# An antibody Fv against PaaY

The target is phenylacetic acid degradation protein PaaY from Rhodobacterales, whose residues carry no prefix: MRGDFGRIVIGDGANVQDNCIIHSFPGRDAVVESDGHIGHGAILHGCTVGRNALVGMNSVIMDGVELGAESIVGAQAFVRGETVIPPRSMVVGSPAKVIREVSEKEIAWKTRGTAEYQQLARDCLAGLTPVEPLKAVEANRPGMAASDVVSIQEARRTSS

The starting Fv, numbered sequentially along its heavy (H:) and light (L:) chains: VH: QVQLQQSGAELMKPGASVKISCKATGYDITHDTVAWVKQRPGHGLEWIGEINLENGETNYNEKFKGKATFTADTSSNTAYMQLSSLTSEDSAVYYCARSPPGTRIYNYWGQGTTLTVSS VL: DIQMTQTTSSLSASLGDRVTISCRASQDIKKKLNWYQQKPDGTVKLLIYYADTLHSGVPSRFSGSGSGTDYSLTISNLEQEDIATYFCQQAEELPITFGGGTKLEIK

Folding the sequences together gives this model.
């Protein structure tokens, strides 16, 4: 039976920010390779995000897209299905197009931003004691304090 | 899935014209570039040219100017290549191939169309 | 026009072997080099793009390398299904050009 979704694979050091949707299909895994950085509200739909690539906020990456390593997708871009994007591509627009190569300075900027996020997650882990989930804090607002989002913990979900 | 389905084999006489189709299914090809490639035994793969389906721009290999003409029907998701004034040198397998904009990375290919030109 | 040369037109190897297919460009193509597999039935598929990036769904026993004018495709752990002709293609400038192909046969 192939009615179920494919796999979702999140590589080491990748981060997936708030309100992202990652969806896979049979035969179309959704992959974020190492150090991939998925901006707020982005939608990844059966695609591969290459190593150290940046997907801008609120962008949409459709089925069968291969986003090459160290590429940058601009905010609100719509990358059409089956698009294969070479490494180090600057990708903008709706529908998106490669408009130039990503510069070394831009890669350094992205790499620093991702590293800062990775360090923050490590610092949070070092400062936290594992806690049990709130059980029936029927104060119901238990959960008042229940932010259990630690970026790196989300990003380190295992493949398959 | 994404497929490029080409029209069937053709047997043609010298001097005639033929039109080969390449229909995309499983996605909308109208923002892509479609290339046409000729293969004869002993000659490898020859790039005939391309058409950008978004804006209609064409690029022809100089060797095929006057021989090949590219058109498209975006409403049917189909690219076409017409070969004119056929000779025996036009006998070959012809492929269409799809490239994402700006890359010329051919990630999908049609199954090929065999053209035989004989008297 | 950029000429693409695959000096080996035919290659025989055994199952499980590691084979390397070479491709040379007549000028620097800046890693804009793609590899294709053509099966005996005529089916053509992309294997590698931008010299060394593996296309989705292609087995990891395929790899590419090179820069400038010299490029290669490596197949490790050769399998029966790898019987095919392999073509390189430059994407640096028009007209797009292909290498002459390397036919791989299993002994």
């Amino acid at each position: 039976m192939r009615g179920d979704f494919g796999r979702i694979v999140i590589g080491d050091g990748a981060n997936v920010q708030d309100n992202c949707i990652i969806h896979s299909f049979p035969g179309r895994d959704a992959v974020v390779e190492s150090d991939g950085h998925i901006g707020h509200g982005a939608i990844l739909h059966g695609c591969t995000v290459g190593r150290n690539a940046l997907v801008g906020m609120n962008s949409v990456i459709m089925d069968g897209v291969e986003l090459g390593a160290e590429s940058i997708v601009g905010a609100q871009a719509f990358v059409r299905g089956e698009t294969v994007i070479p490494p180090r591509s600057m990708v903008v627009g709706s529908p998106a197009k490669v408009i130039r190569e990503v510069s070394e300075k831009e890669i350094a900027w992205k790499t620093r931003g991702t590293a800062e996020y990775q360090q923050l997650a490590r610092d949070c882990l070092a400062g936290l004691t594992p806690v049990e989930p709130l059980k029936a804090v029927e104060a119901n607002r238990p959960g008042m304090a229940a932010s259990d989002v630690v970026s790196i913990q989300e990003a380190r979900r295992t493949s398959s | 899935q994404v497929q490029l389905q080409q029209s069937g084999a053709e047997l043609m006489k010298p001097g005639a014209s033929v039109k080969i189709s390449c229909k995309a299914t499983g996605y909308d090809i109208t923002h892509d570039t479609v290339a046409w490639v000729k293969q004869r035994p002993g000659h490898g793969l020859e790039w005939i040219g391309e058409i950008n389906l978004e804006n209609g721009e064409t690029n022809y290999n100089e060797k095929f100017k006057g021989k090949a003409t590219f058109t498209a029907d975006t409403s049917s998701n189909t690219a076409y290549m017409q070969l004119s004034s056929l000779t025996s040198e036009d006998s070959a397998v012809y492929y269409c191939a799809r490239s994402p904009p700006g890359t010329r990375i051919y990630n999908y290919w049609g199954q090929g169309t065999t053209l035989t030109v004989s008297s | 026009d950029i000429q693409m040369t695959q000096t080996t037109s035919s290659l025989s190897a055994s199952l499980g072997d590691r084979v390397t297919i070479s491709c040379r460009a007549s000028q620097d193509i800046k890693k804009k080099l793609n590899w294709y597999q053509q099966k005996p039935d005529g089916t053509v598929k992309l294997l590698i793009y931008y010299a060394d990036t593996l296309h989705s769904g292609v087995p990891s026993r395929f790899s590419g390398s090179g820069s400038g004018t010299d490029y290669s495709l490596t197949i490790s752990n050769l399998e029966q299904e790898d019987i095919a002709t392999y073509f390189c293609q430059q994407a640096e400038e028009l007209p797009i050009t292909f290498g002459g192909g390397t036919k791989l046969e299993i002994k």

Every structure and outcome here reflects a computational prediction, not a laboratory measurement.

## Round 1

How does H:Arg98→Tyr/H:Asn107→Glu, in CDR-H3, compare with the starting sequence?

It ranks far lower. Both original residues hydrogen-bond to the backbone of Glu82, and H:Asn107 also rests against Val84. The variant cannot be placed reliably. Removing a positive charge and adding a negative one near Glu82 may be costly, though neither replacement is tested alone.

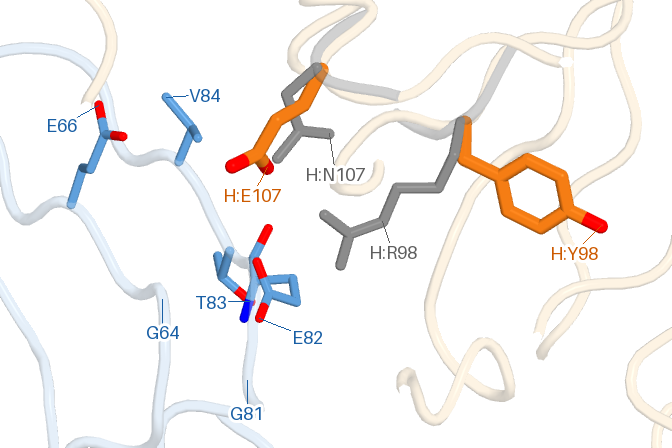
H:Arg98→Tyr/H:Asn107→Glu overlaid on the earlier pose near Glu82 and Val84, with old side chains gray, new ones orange and target residues blue. These views use one predicted model apiece and draw its polar contacts as dashes; the discussion ignores those that don't recur across predictions.

## Round 2

What follows from H:Asp28→Asn/L:Tyr50→Met, in CDR-H1 and CDR-L2?

The pair is predicted to destabilize the complex greatly. H:Asp28 only grazes Arg80, while L:Tyr50 lies against Pro86 and Pro87. Aromatic rings pack well on proline, and flexible methionine may be a poor substitute, but no dependable pose emerges to show this.

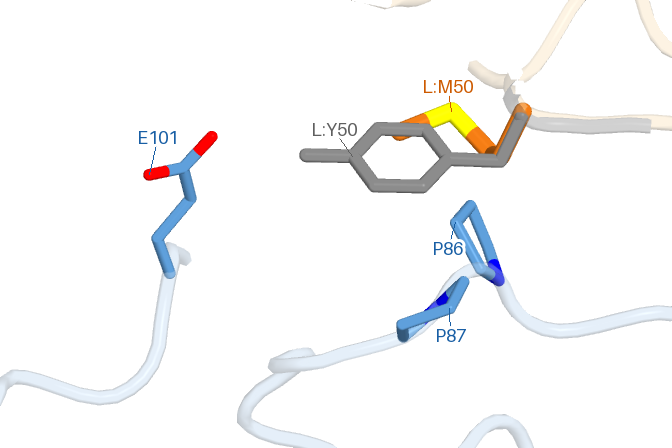
L:Tyr50→Met overlaid on the earlier pose beside Pro86 and Pro87.

## Round 3

What is the effect of H:Asp28→Gly/L:Tyr49→Val?

It is computed to be highly unfavorable, and the binding geometry becomes uncertain. The framework residue L:Tyr49 hydrogen-bonds to Glu66 and packs against both Glu66 and Val84. Valine has neither its hydroxyl nor its reach, although glycine at H:28 may share the blame.

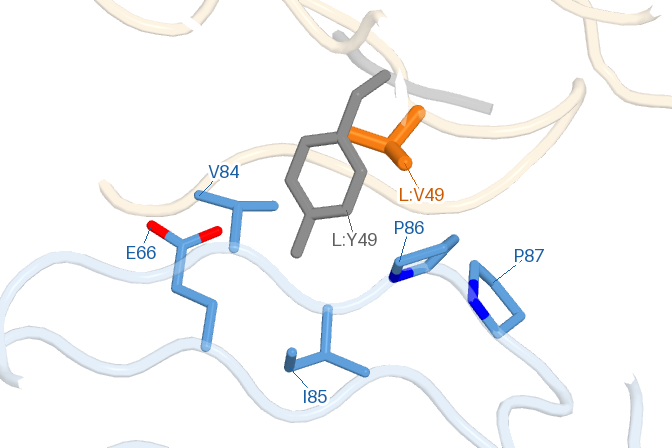
L:Tyr49→Val with Glu66, Val84 and Pro86.

## Round 4

Where does H:His31→Asn/L:His55→Arg rank?

It ranks lower than the parent sequence. H:His31 in CDR-H1 leans on Arg80, and L:His55 in CDR-L2 touches and hydrogen-bonds to Glu66. Asparagine offers less packing surface, while arginine could in principle pair with the glutamate. Without a trustworthy pose, contacts cannot separate their effects.

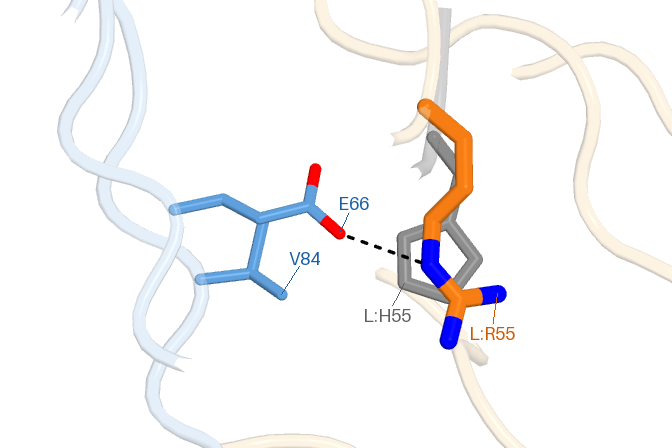
L:His55→Arg with Glu66 and Val84.

## Round 5

And how does H:His31→Tyr/L:His55→Arg fare?

It ranks about level with the parent sequence, which stays. H:Tyr31 keeps the Arg80 contact and reaches Pro95, while L:Arg55 forms a salt bridge with Glu66. Only H:31 differs from round 4, so tyrosine outranks asparagine in this setting, plausibly because a ring covers arginine and proline better.

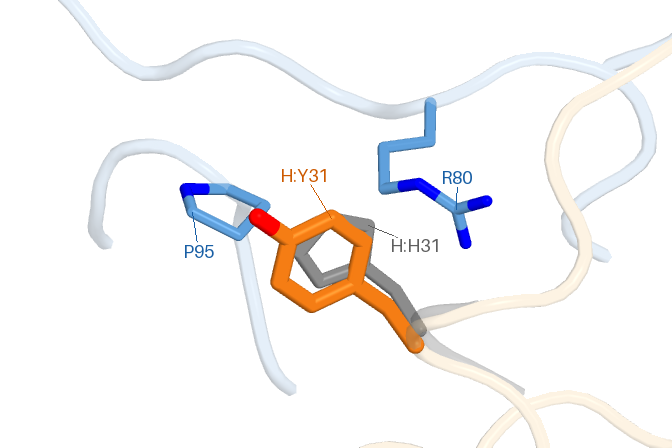
H:His31→Tyr with Arg80 and Pro95.

## Round 6

What does L:Ser56→Asn do in CDR-L2?

This replacement is predicted to stabilize the complex, and the variant becomes the parent sequence. Like serine, asparagine touches Glu66 and makes a backbone hydrogen bond with it. It also hydrogen-bonds to Thr48, so the longer polar side chain probably accounts for the gain. Elsewhere, H:Tyr27 settles against Glu82.

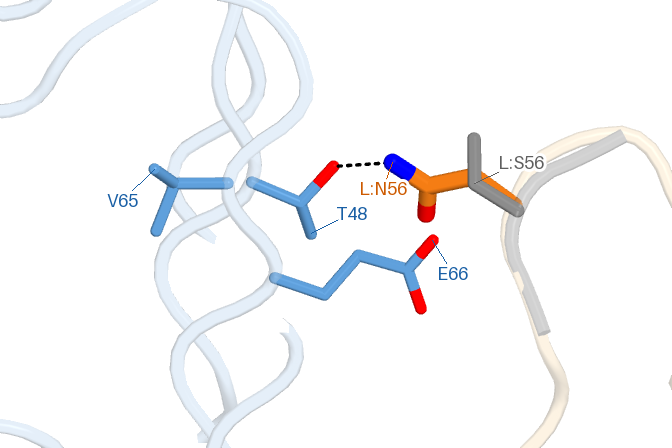
L:Ser56→Asn with Thr48, Val65 and Glu66.

## Round 7

How does the complex respond to H:Tyr27→Lys/L:Asn56→Lys?

The variant is a much poorer predicted binder, with no well-defined pose. H:Tyr27 lies near Glu82 and L:Asn56 near Glu66, so lysines might seem suitable. Yet they replace a packing ring and the amide that reaches Thr48. Nearby opposite charges evidently do not guarantee a gain.

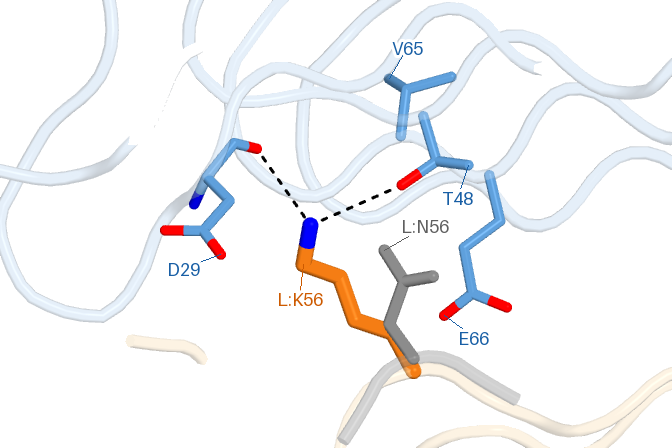
L:Asn56→Lys with Asp29, Thr48 and Glu66.

## Round 8

What comes of H:His31→Asn/L:Asn56→Ser?

The result is predicted to bind far more weakly, and its placement is unreliable. In the parent sequence, H:His31 packs on Arg80 and shares a backbone hydrogen bond with it, while L:Asn56 reaches Thr48. This variant is simply the starting Fv with H:Asn31. Since that Fv has a defined pose, asparagine at H:31 is the likely disruption.

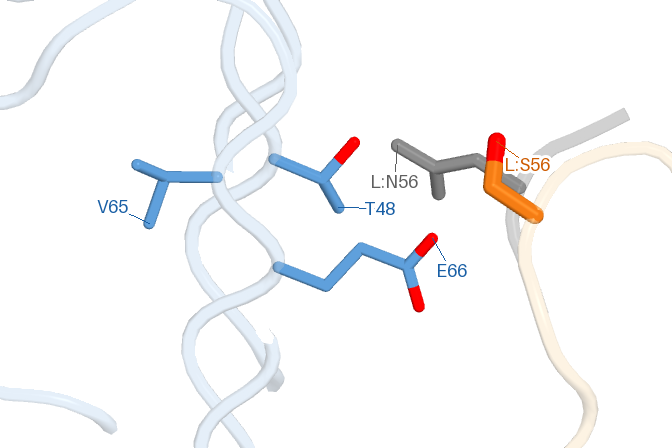
L:Asn56→Ser with Thr48, Val65 and Glu66.

## Round 9

How does H:Asn52→Asp/H:Thr103→Val, in CDR-H2 and CDR-H3, turn out?

It ranks higher, and both replacements are carried forward. H:Thr103 only brushes Val84 and Pro86, whereas valine packs against Pro86 and Val98. L:Tyr49 also gains contact with Pro86. Exchanging a hydroxyl for a methyl should suit this nonpolar patch. Neither residue at H:52 touches the target consistently, but an indirect contribution cannot be excluded.

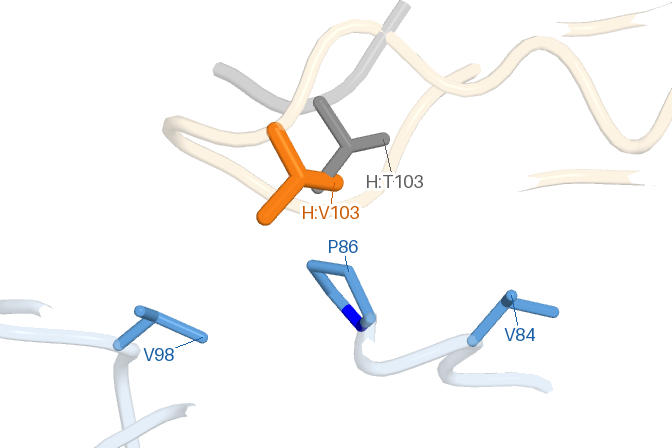
H:Thr103→Val with Val84, Pro86 and Val98.

## Round 10

What happens with H:Ile105→Pro in CDR-H3?

The replacement is computed to be unfavorable. Proline touches Val84 and Pro86 just as isoleucine does, while H:Pro100 loses Val84 and L:Tyr49 gains Pro87. These shifts do not clearly explain the decline. Proline's constrained backbone may distort the loop.

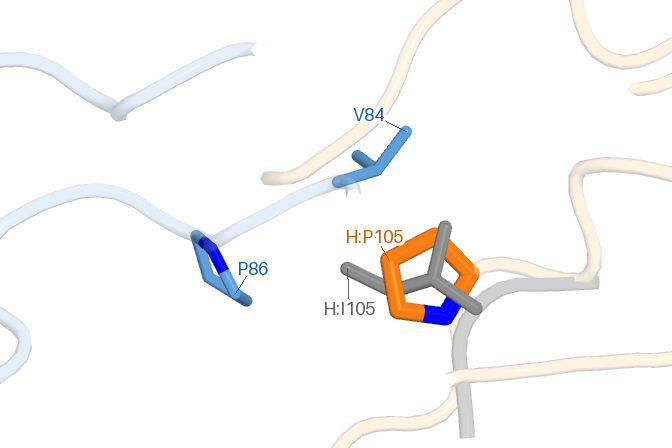
H:Ile105→Pro with Val84 and Pro86.

## Round 11

How does H:Glu54→Asp/L:Tyr49→Gly measure up to the parent sequence?

It ranks much lower, and no convincing pose is found. H:Glu54 in CDR-H2 forms a salt bridge with Lys97 that the shorter aspartate might not reach. Glycine removes the tyrosine side chain spanning Glu66, Val84 and Pro86. This echoes round 3, though both losses of L:Tyr49 come with a second replacement.

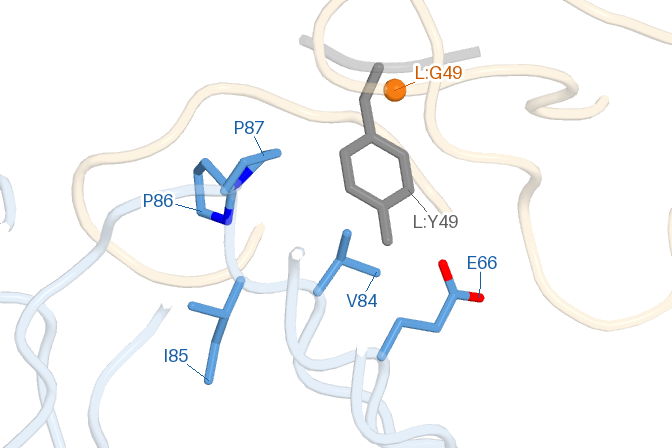
L:Tyr49→Gly with Glu66, Val84 and Pro86.

## Round 12

What is predicted for H:Asn107→Phe?

On its own, it is predicted to destabilize the complex severely, leaving the pose unresolved. Asparagine sits against Val84 and hydrogen-bonds to the Glu82 backbone. Phenylalanine's side chain cannot make that bond and is much bulkier, so either lost polarity or crowding could be responsible.

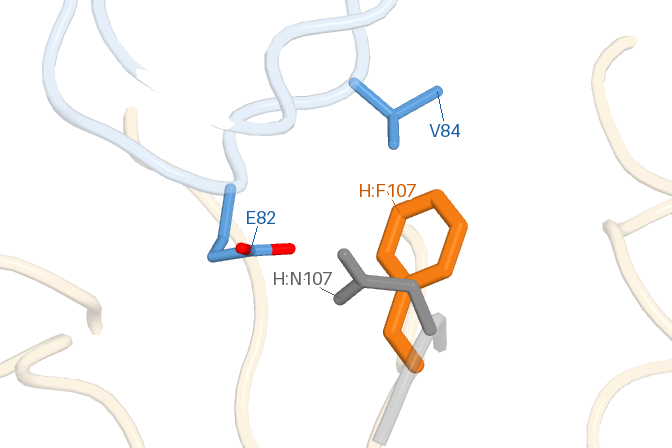
H:Asn107→Phe with Glu82 and Val84.

## Round 13

Where does H:Pro100→Ala/L:Asn56→Ser land?

Predicted binding is essentially unchanged, and the parent sequence is retained. H:Pro100 in CDR-H3 packs against Thr83 and Val84, whereas alanine just skims Thr83. Serine keeps Glu66 but gives up Thr48, and L:Tyr49 and L:Tyr50 both lose Pro86. The contacts do not explain why this costs so little, particularly after round 6.

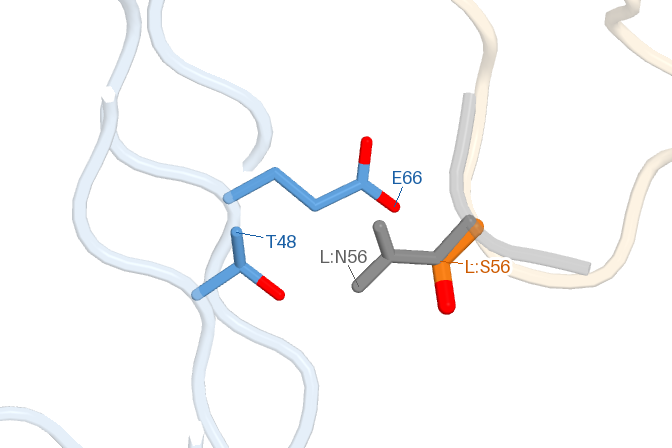
L:Asn56→Ser with Thr48 and Glu66.

## Round 14

What does H:Asp32→Glu in CDR-H1 amount to?

The ranking hardly moves, so aspartate stays. Either acid forms a salt bridge with Arg80, suggesting that the position tolerates both lengths. A close approach between the positive charges of H:Arg98 and Arg80 disappears, without evident benefit.

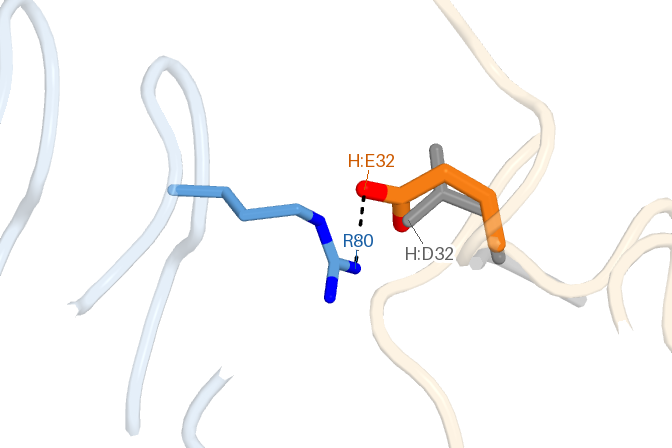
H:Asp32→Glu with Arg80.

## Round 15

What about H:Asn107→Ala?

It is computed to be roughly neutral and is not adopted. Alanine loses the Glu82 hydrogen bond and scarcely reaches Val84. H:Pro100 loses Val84 and L:Tyr50 loses Pro86, while L:Tyr49 gains Pro87 and H:Arg98 no longer crowds Arg80. The hydrogen bond therefore seems dispensable, making bulk the likelier problem in round 12. Size or charge could similarly count against glutamate in round 1.

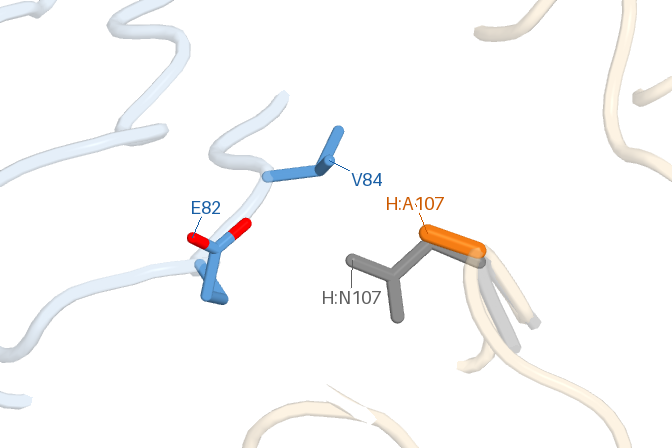
H:Asn107→Ala with Glu82 and Val84.

## Round 16

How does H:Tyr27→Asn/H:His31→Tyr, both in CDR-H1, perform?

The variant is a better predicted binder, and both replacements are kept. H:Tyr27 by now has no persistent target contact, and asparagine lightly touches Gly81 and Glu82. H:Tyr31 packs against Arg80 and Pro95 as histidine does, but lacks its backbone hydrogen bond to Arg80. H:Arg98 also loses its bond to Glu82. The larger ring may pack better, but the contacts do not clearly explain the gain, and neither replacement can be credited alone.

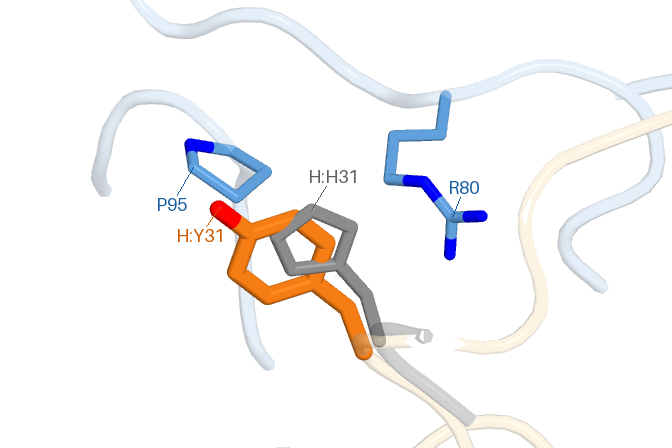
H:His31→Tyr with Arg80 and Pro95.

## The resulting design

The best design, from round 16, carries H:Tyr27→Asn/H:His31→Tyr/H:Asn52→Asp/H:Thr103→Val/L:Ser56→Asn. It is predicted to bind far more tightly than the starting Fv, with moderate confidence in the modelled interface.

Its sequence: VH: QVQLQQSGAELMKPGASVKISCKATGNDITYDTVAWVKQRPGHGLEWIGEIDLENGETNYNEKFKGKATFTADTSSNTAYMQLSSLTSEDSAVYYCARSPPGVRIYNYWGQGTTLTVSS VL: DIQMTQTTSSLSASLGDRVTISCRASQDIKKKLNWYQQKPDGTVKLLIYYADTLHNGVPSRFSGSGSGTDYSLTISNLEQEDIATYFCQQAEELPITFGGGTKLEIK

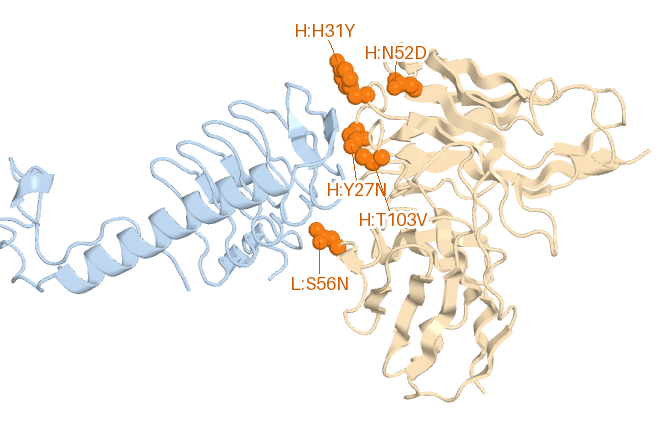
The whole final complex, with the target pale blue, the binder pale orange and side chains that differ from the start as orange spheres.

## What PaaY wants from a binder

The predictions favor nonpolar packing across Val84, Pro86, Pro87 and Val98, supplied by H:Val103, H:Ile105 and the rings of L:Tyr49 and L:Tyr50. Around Glu66 they favor hydrogen-bonding groups: L:Tyr49, L:His55 and L:Asn56, which also reaches Thr48. The L:56 replacement is the only gain tested alone, although reversing it alongside H:Pro100→Ala costs little.

Arg80 is best served by a ring at H:31 and either acid at H:32. In the final model, H:Glu54 pairs with Lys97 and L:Lys32 with Glu101, while H:Val2, H:Asn107 and H:Tyr108 meet Glu82. H:107 appears to need a compact side chain, with asparagine and alanine both acceptable.

The predictions argue against phenylalanine at H:107, proline at H:105 and asparagine at H:31. Less certainly, because the evidence comes from paired replacements, they discourage removing the tyrosines at L:49 and L:50, replacing H:Asp28, shortening H:Glu54, or introducing H:Tyr98 with H:Glu107 or H:Lys27 with L:Lys56.